# Nanobody substitutions against an archaeal glycine cleavage H protein

The surface this nanobody covered was a patchwork of loops, short helical stretches and strands, with aromatic and aliphatic side chains lying among charged ones. It belongs to the probable glycine cleavage system H protein of a Candidatus Bathyarchaeota archaeon. Every structure and binding effect described here was computed, and none was measured.

Target sequence: MSEKYILREGFYYIPDHTWVEVLPDGTVRVGITDYAQKMLKTVRRVRLENVGTEVSQYEPFGVIESTKATSDLIAPVSGIIKQVNERVLKQPSLVNVDPYGAGWLVIIQPTKWDEEKDELLTAEEYSQYQQ

Starting nanobody (VHH, 124 residues): DVQLVESGGGLVQPGGSLRLSCAYSGSTSGVTIVDWYRQAPGKERELVAGIVFPRYTGADSTNYADSVKGRFTISRDSAKNTVYLQMNSLKPEDTAVYYCNADYLGGAYYKVYWGQGTQVTVSS

Computed backbone of the complex, before any changes:
Amino acid sequence: MSEKYILREGFYYIPDHTWVEVLPDGTVRVGITDYAQKMLKTVRRVRLENVGTEVSQYEPFGVIESTKATSDLIAPVSGIIKQVNERVLKQPSLVNVDPYGAGWLVIIQPTKWDEEKDELLTAEEYSQYQQ
Amino acid sequence: DVQLVESGGGLVQPGGSLRLSCAYSGSTSGVTIVDWYRQAPGKERELVAGIVFPRYTGADSTNYADSVKGRFTISRDSAKNTVYLQMNSLKPEDTAVYYCNADYLGGAYYKVYWGQGTQVTVSS
């Protein structure tokens, strides 16, 4: 209970435990938080929608299966999937080992950024969901 | 860009040992994973071993193909930007060109870089 969960300042978050890293070209990189991967325990399988798939904010872009649960991976913004992390599909434990680095999941080109960005949480705001 | 140079390959007898090196240079702070792959003649390239450099946690994480567990060890020397593959108890079926590969996670993009390969031949 005293364990501290790691957060990335400068990233954005949603309550569903996905993080958003805004990239210089205006796309966003997406994964799950340190808190989420700890709650899931050992991740066994990740399935992601294909490159070119359009997703809507708060709808699934994939599924994550662990020893404890199967959960939807929730899109933090609406957009088009531009890249998927093929390595995580082959080695799902990357989500546990390095959730903010090698464990990234997708890169999305946002289609409604201006209206959706204000709903994203800062690290400080999201930390209130890690009880 | 990241550049990878393999070395340490050669001819060795069954039961022998070799240590491969993968030196990575250039924009090295973005390197997150270094893998060793191998490709034997007429076969698909296969993952042999990998090492993950977590950005925000402490220890490196390693993984191995079942065919090499207990015989091969992957490690790194971060001061030298070098990843090693120690290959012990070598068998003829380990004969292949060995490639190192690096995943790079930069601010704008994700890229995968490959080395040129080094030949390992296990033969009497």

Numbering runs sequentially along each chain and follows no antibody scheme. A script chose the substitutions, and each mutant was built on and compared with the incumbent, meaning the best design up to that point.

## 1. L105D

Put simply, L105D made the binder stick less tightly in the prediction. Leu105, in CDR3, had rested against the target's Arg29, Gly101 and Trp104, whereas the aspartate mutant could not be placed with confidence. An acid near Arg29 might look attractive, but losing a hydrophobic side chain and putting a charge beside Trp104 probably cost more. The starting design remained the incumbent.

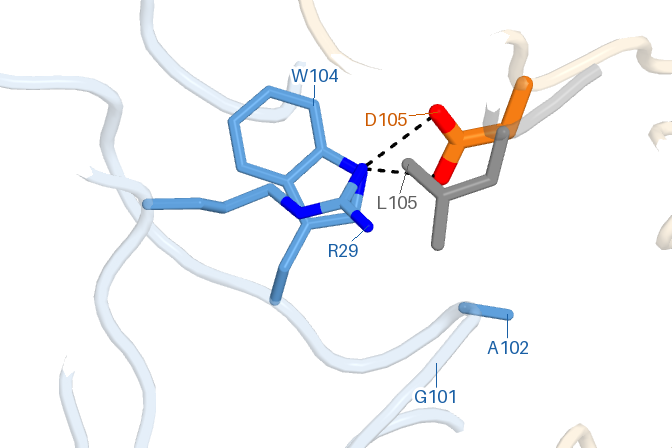
L105D near the target's Arg29, Gly101 and Trp104, with the old side chain gray, the new one orange and target residues blue. Dashes in these pictures mark polar contacts in a single prediction; the text goes by what most predictions agree on, which may be fewer bonds.

## 2. Y56F

As for Y56F, it left predicted binding about the same. In CDR2, phenylalanine lay against the target's Ile6, Arg8 and Tyr100 just as tyrosine had, suggesting that the ring mattered more than its hydroxyl. The binder's Arg55 gained a salt bridge to the target's Glu21 and a hydrogen bond to the Tyr100 backbone, to no clear benefit. The substitution was not kept.

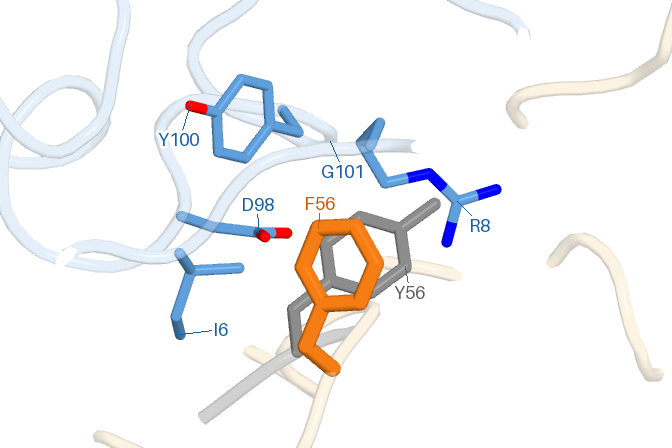
Y56F beside the target's Ile6, Arg8 and Tyr100.

## 3. P54I

P54I was predicted to leave binding essentially unchanged. Pro54 in CDR2 had only grazed the target's Val97 and Asp98, while isoleucine settled against Val97. Meanwhile the binder's framework residue Asn63 lost its hydrogen bond to the target's Gln91, which may have offset the new hydrophobic contact. The incumbent stayed.

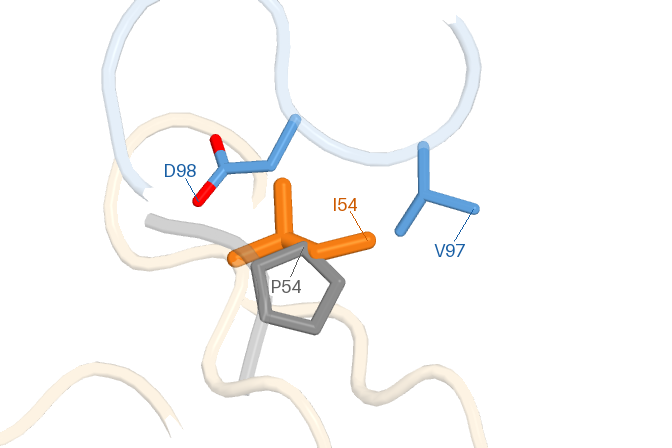
P54I next to the target's Val97 and Asp98.

## 4. G50W

G50W likely favored complex formation, according to the modelling. Gly50, at the start of CDR2, had no side chain to offer and made no consistent contact. Tryptophan reached the target's Gln91, and although the hydrogen bond from the binder's Asn63 to that residue disappeared, covering it with a broad ring was apparently the better arrangement. This mutant became the incumbent.

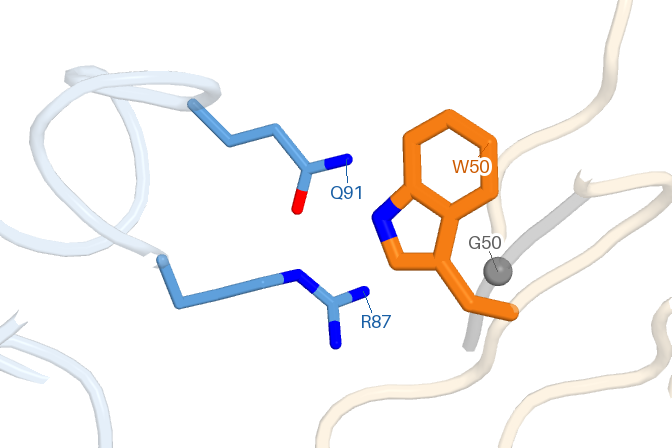
G50W with the target's Arg87 and Gln91.

## 5. L105I

For L105I, the predicted consequence was no real difference. Isoleucine kept the CDR3 contacts with the target's Gly101 and Trp104 but no longer leaned on Arg29, while the binder's Tyr56 picked up the target's Ile6 and Pro99. Taken with the aspartate result, this suggested that hydrophobic character mattered more at position 105 than exact branching. Leucine was retained.

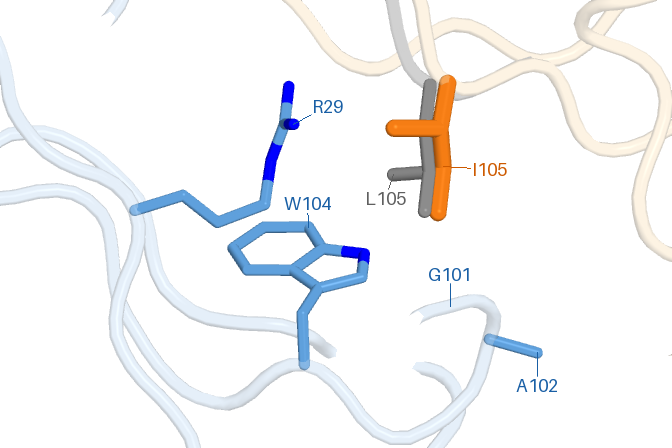
L105I among the target's Arg29, Gly101 and Trp104.

## 6. V52Y+Y110F

In short, V52Y+Y110F made the modelled binder hold on far less tightly, and no reliable pose emerged. Val52 in CDR2 had nestled against the target's Leu94 and Val97. Tyr110 in CDR3 had touched the target's Trp104 and shared a backbone hydrogen bond with Gln83. Crowding by a tyrosine in the space of a valine seemed plausible, but the pair could not be separated. Both were discarded.

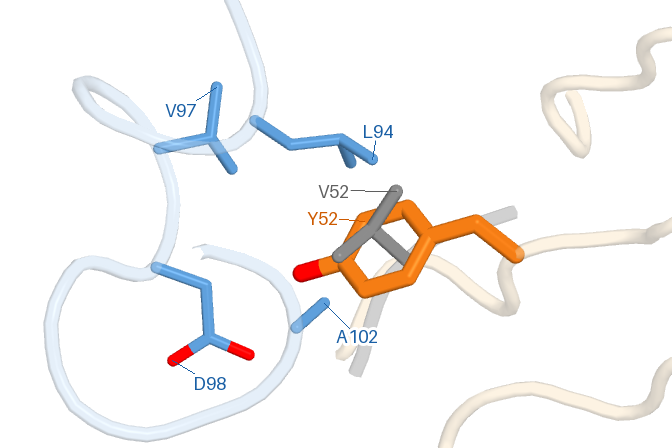
V52Y near the target's Leu94, Val97, Asp98 and Ala102.

## 7. T32W+D103Y

Next came T32W+D103Y, which hurt predicted binding. Thr32 in CDR1 had brushed the target's Ala102, and tryptophan lay on Gly101 instead. In CDR3, tyrosine still touched the target's Arg87 but could not reproduce Asp103's salt bridge to it. The binder's Val52 also slipped off the target's Leu94, and its Arg55 and Leu105 left Gly101. Either lost charge pairing or added bulk could have been responsible, and neither substitution was kept.

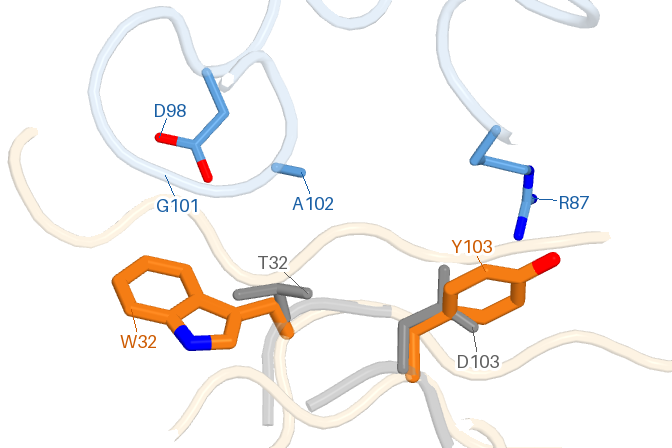
T32W+D103Y with the target's Arg87, Gly101 and Ala102.

## 8. I33Y+P54L

I33Y+P54L was predicted to weaken binding greatly, leaving no trustworthy pose. Ile33 in CDR1 had fitted among the target's Arg87, Leu94 and Ala102, whereas the binder's Pro54 had only skimmed Val97 and Asp98. Forcing a large ring into such an enclosed position was the likelier problem, though this mutant did not isolate it. The incumbent stood.

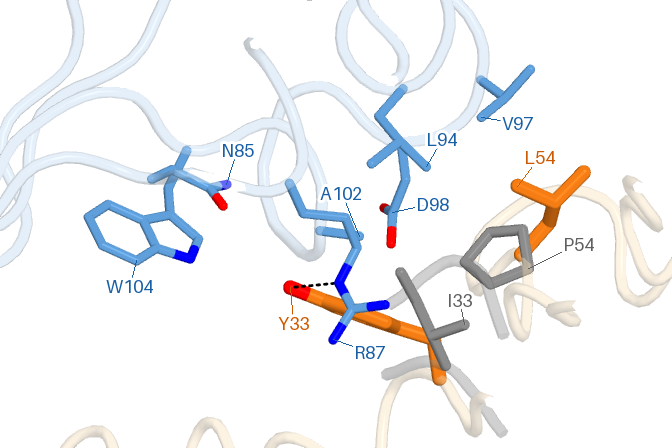
I33Y+P54L facing the target's Arg87, Leu94, Val97, Asp98 and Ala102.

## 9. F53P

F53P likely disfavored complex formation, and by a wide computed margin. Phe53 in CDR2 had hardly touched the target's Asp98, so direct contacts did not explain why the mutant could not be docked convincingly. Proline restricts the backbone and removes an amide hydrogen, and losing the ring may also have deprived the loop of internal support. Phenylalanine stayed.

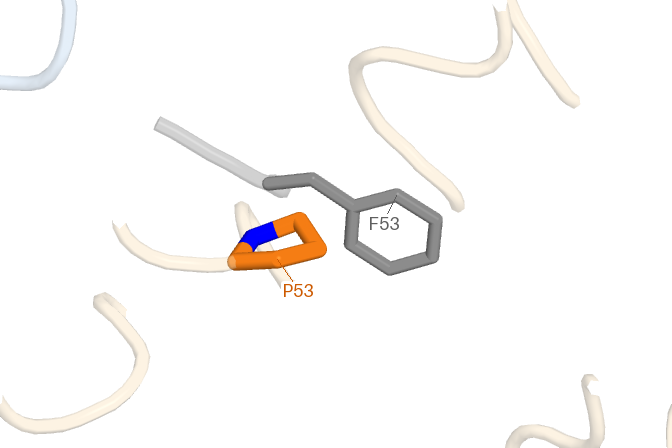
F53P, with no target residue close enough to be drawn.

## 10. G106Q

G106Q came out as a loss in predicted binding. Gly106 in CDR3 had sat lightly by the target's Arg29, and glutamine found no lasting partner. The binder's Gly107 gained a backbone hydrogen bond to Arg29, but its Arg55 and Leu105 both came off the target's Gly101. The loop may have needed glycine's flexibility to seat properly, and the substitution was dropped.

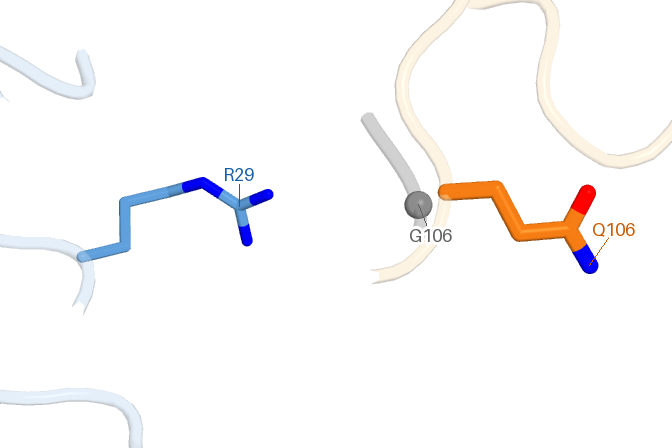
G106Q beside the target's Arg29.

## 11. Y56F

Simply stated, Y56F, now on the Trp50 background, made the binder stick more tightly in the prediction. Tyr56 had hydrogen-bonded to the target's Arg8 and lain against Arg8 and Tyr100. Phenylalanine gave up the hydrogen bond, kept the packing and also reached Phe11, while the binder's Arg55 gained a hydrogen bond to the target's Tyr100 backbone.

The ring perhaps sat better in this aromatic patch without a hydroxyl. Since the same substitution had been neutral earlier, its value appeared to depend on context. The new incumbent carried G50W+Y56F.

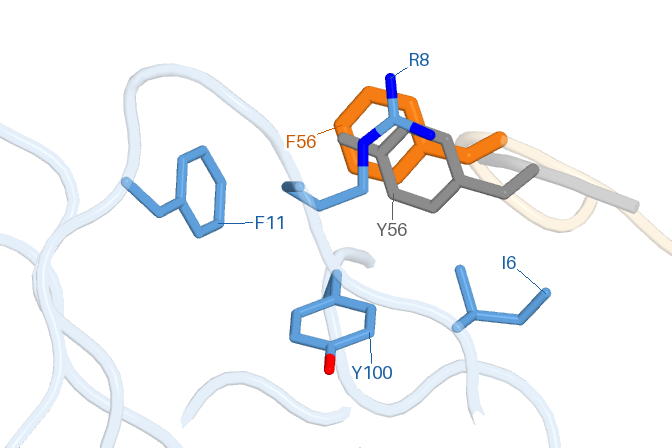
Y56F with the target's Arg8, Phe11 and Tyr100.

## 12. W50E

Turning to W50E, it badly hurt predicted binding. Glutamate replaced tryptophan's packing on the target's Gln91 with a hydrogen bond and added a salt bridge to Arg87. That looked good on paper, but charged groups pay heavily for shedding water, and the binder's Asp103 already paired with Arg87. The ring's broad surface was probably worth more, and Trp50 was retained.

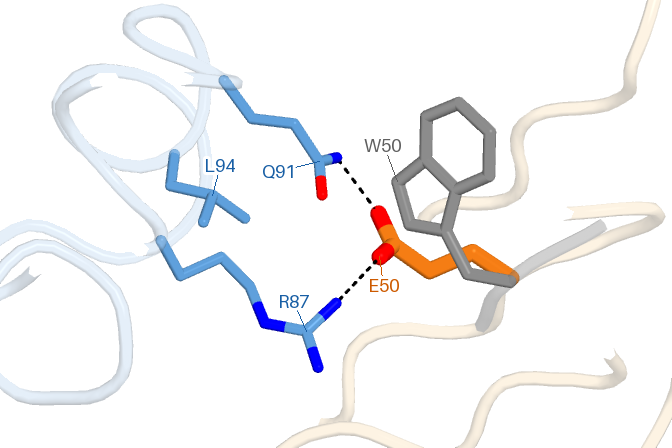
W50E near the target's Arg87, Gln91 and Leu94.

## 13. I33Y+W50T

I33Y+W50T was computed to weaken binding sharply. Both new side chains hydrogen-bonded to the target's Arg87, and Tyr33 also rested on it. However, position 33 lost the target's Leu94 and Ala102, position 50 lost Gln91, and the binder's Asp103 lost its salt bridge to Arg87. The new polar contacts seemed poor compensation, though the blame could not be divided between the substitutions. Neither was carried forward.

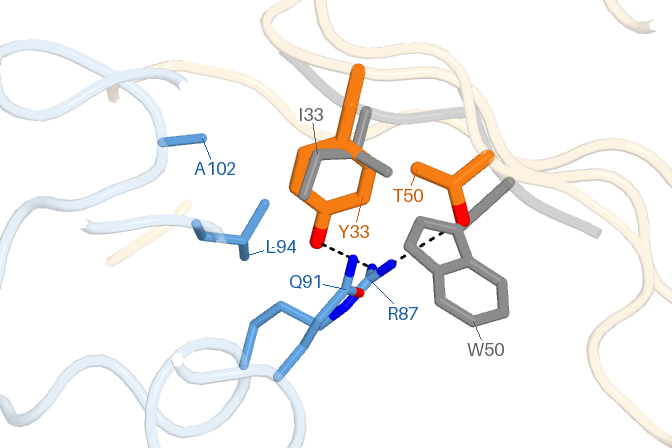
I33Y+W50T around the target's Arg87, Gln91, Leu94 and Ala102.

## 14. P54I+A108G

P54I+A108G likely favored complex formation in the model. Ile54 lay against the target's Val97 and Asp98, where proline had merely brushed Asp98. In CDR3, Ala108 had pressed on the target's Asp25, while glycine passed lightly over Leu23, Asp25, Thr27, Arg29, Gln83 and Ile107. The binder's Arg55 gained packing on the target's Tyr100, and its Gly106 gained a backbone hydrogen bond to Arg29.

A more flexible CDR3 may have settled better. P54I alone had been neutral, but on a different background, so neither substitution could claim the credit. Both joined the incumbent.

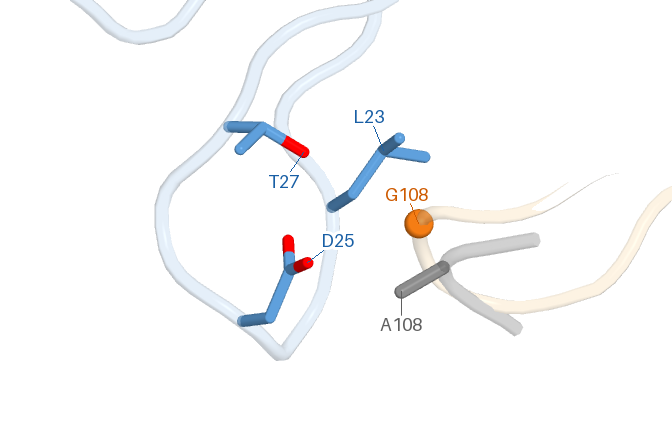
A108G beside the target's Leu23, Asp25 and Thr27.

## 15. F53H+F56Y

For F53H+F56Y, the predicted consequence was a large loss. His53 grazed the target's Asp98 much as phenylalanine had. Tyr56 kept the target's Tyr100 but exchanged Arg8 and Phe11 for Ile6. Between them, the binder's Arg55 lost its salt bridge to the target's Glu21 and its backbone hydrogen bond to Asp98, although it also escaped the like charge of Arg29. This suggested a shift in CDR2, which either substitution could have caused. The incumbent was unchanged.

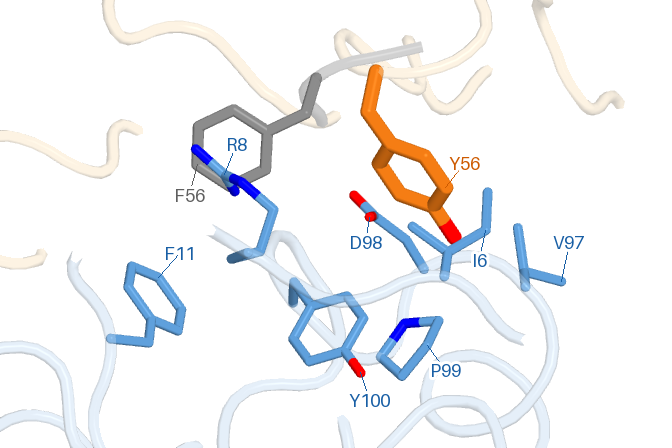
F56Y among the target's Ile6, Arg8, Phe11 and Tyr100.

## 16. Y110L

Put plainly, Y110L made the binder stick more tightly in the prediction. Tyr110 in CDR3 had leaned on the target's Trp104, whereas leucine made no persistent contact with the target. The contacts therefore did not explain the gain, and an effect on the loop's shape was only a guess. Leu110 was carried forward.

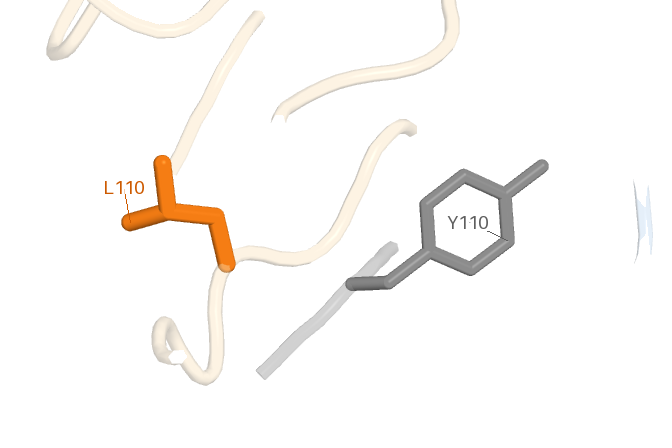
Y110L, with the old binder laid onto the new pose and no target residue close enough to be drawn.

## 17. D103Y

On its own, D103Y hurt predicted binding. Asp103 had both packed against the target's Arg87 and formed a salt bridge with it, and tyrosine preserved only the packing. With no accompanying substitution to confuse matters, this pointed to the negative charge as the useful feature, consistent with the earlier T32W+D103Y result. Aspartate stayed.

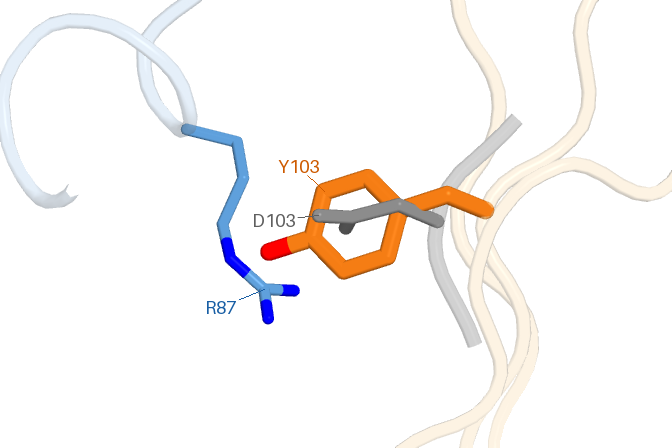
D103Y next to the target's Arg87.

## The best design and what the target wants

The best design was the incumbent from mutant 16, carrying G50W+P54I+Y56F+A108G+Y110L. Its predicted binding was far better than that of the starting nanobody, and its interface was modelled with confidence.

Final sequence: DVQLVESGGGLVQPGGSLRLSCAYSGSTSGVTIVDWYRQAPGKERELVAWIVFIRFTGADSTNYADSVKGRFTISRDSAKNTVYLQMNSLKPEDTAVYYCNADYLGGGYLKVYWGQGTQVTVSS

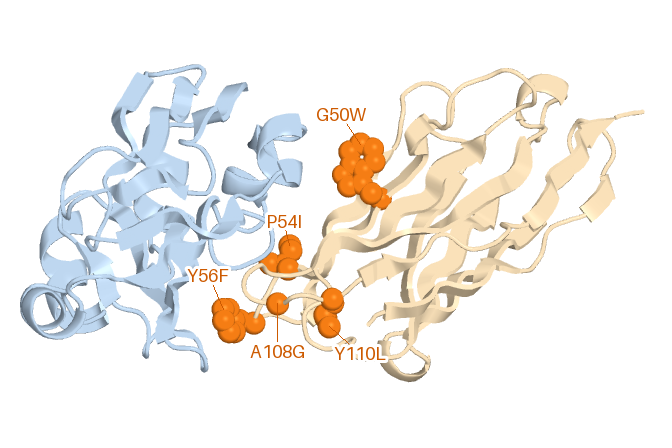
The whole final complex, with the target pale blue, the binder pale orange and side chains that differ from the start as orange spheres.

The predictions favored a binder that met the target's Arg87 with acidic side chains, here Asp35 and Asp103, and covered the surrounding surface with well-fitted hydrophobic ones. The binder's compact Ile33 sat against the target's Arg87, Leu94 and Ala102, its Val52 and Ile54 covered Val97, and its large Trp50 ring lay on Gln91.

Further along CDR2, the models favored Phe56 against the target's Arg8, Phe11 and Tyr100. The binder's Arg55, never itself varied, paired with the target's Glu21 and made backbone hydrogen bonds involving Asp98 and Tyr100. In CDR3, leucine or isoleucine suited position 105 beside the target's Gly101, while Gly106 and Gly107 supplied backbone hydrogen bonds to the target's Arg29 and Gln83. Glycine at 108 belonged to a successful pair, and leucine was preferred to tyrosine at 110 without any steady contact.

The predictions argued against an acid at binder positions 50 or 105, proline at 53, glutamine at 106, and giving up the charge at 103. Tyrosine at 33 or 52 also looked risky, although each was tried only alongside another substitution. Above all, they did not favor trading hydrophobic packing for extra polar contacts with the target's Arg87.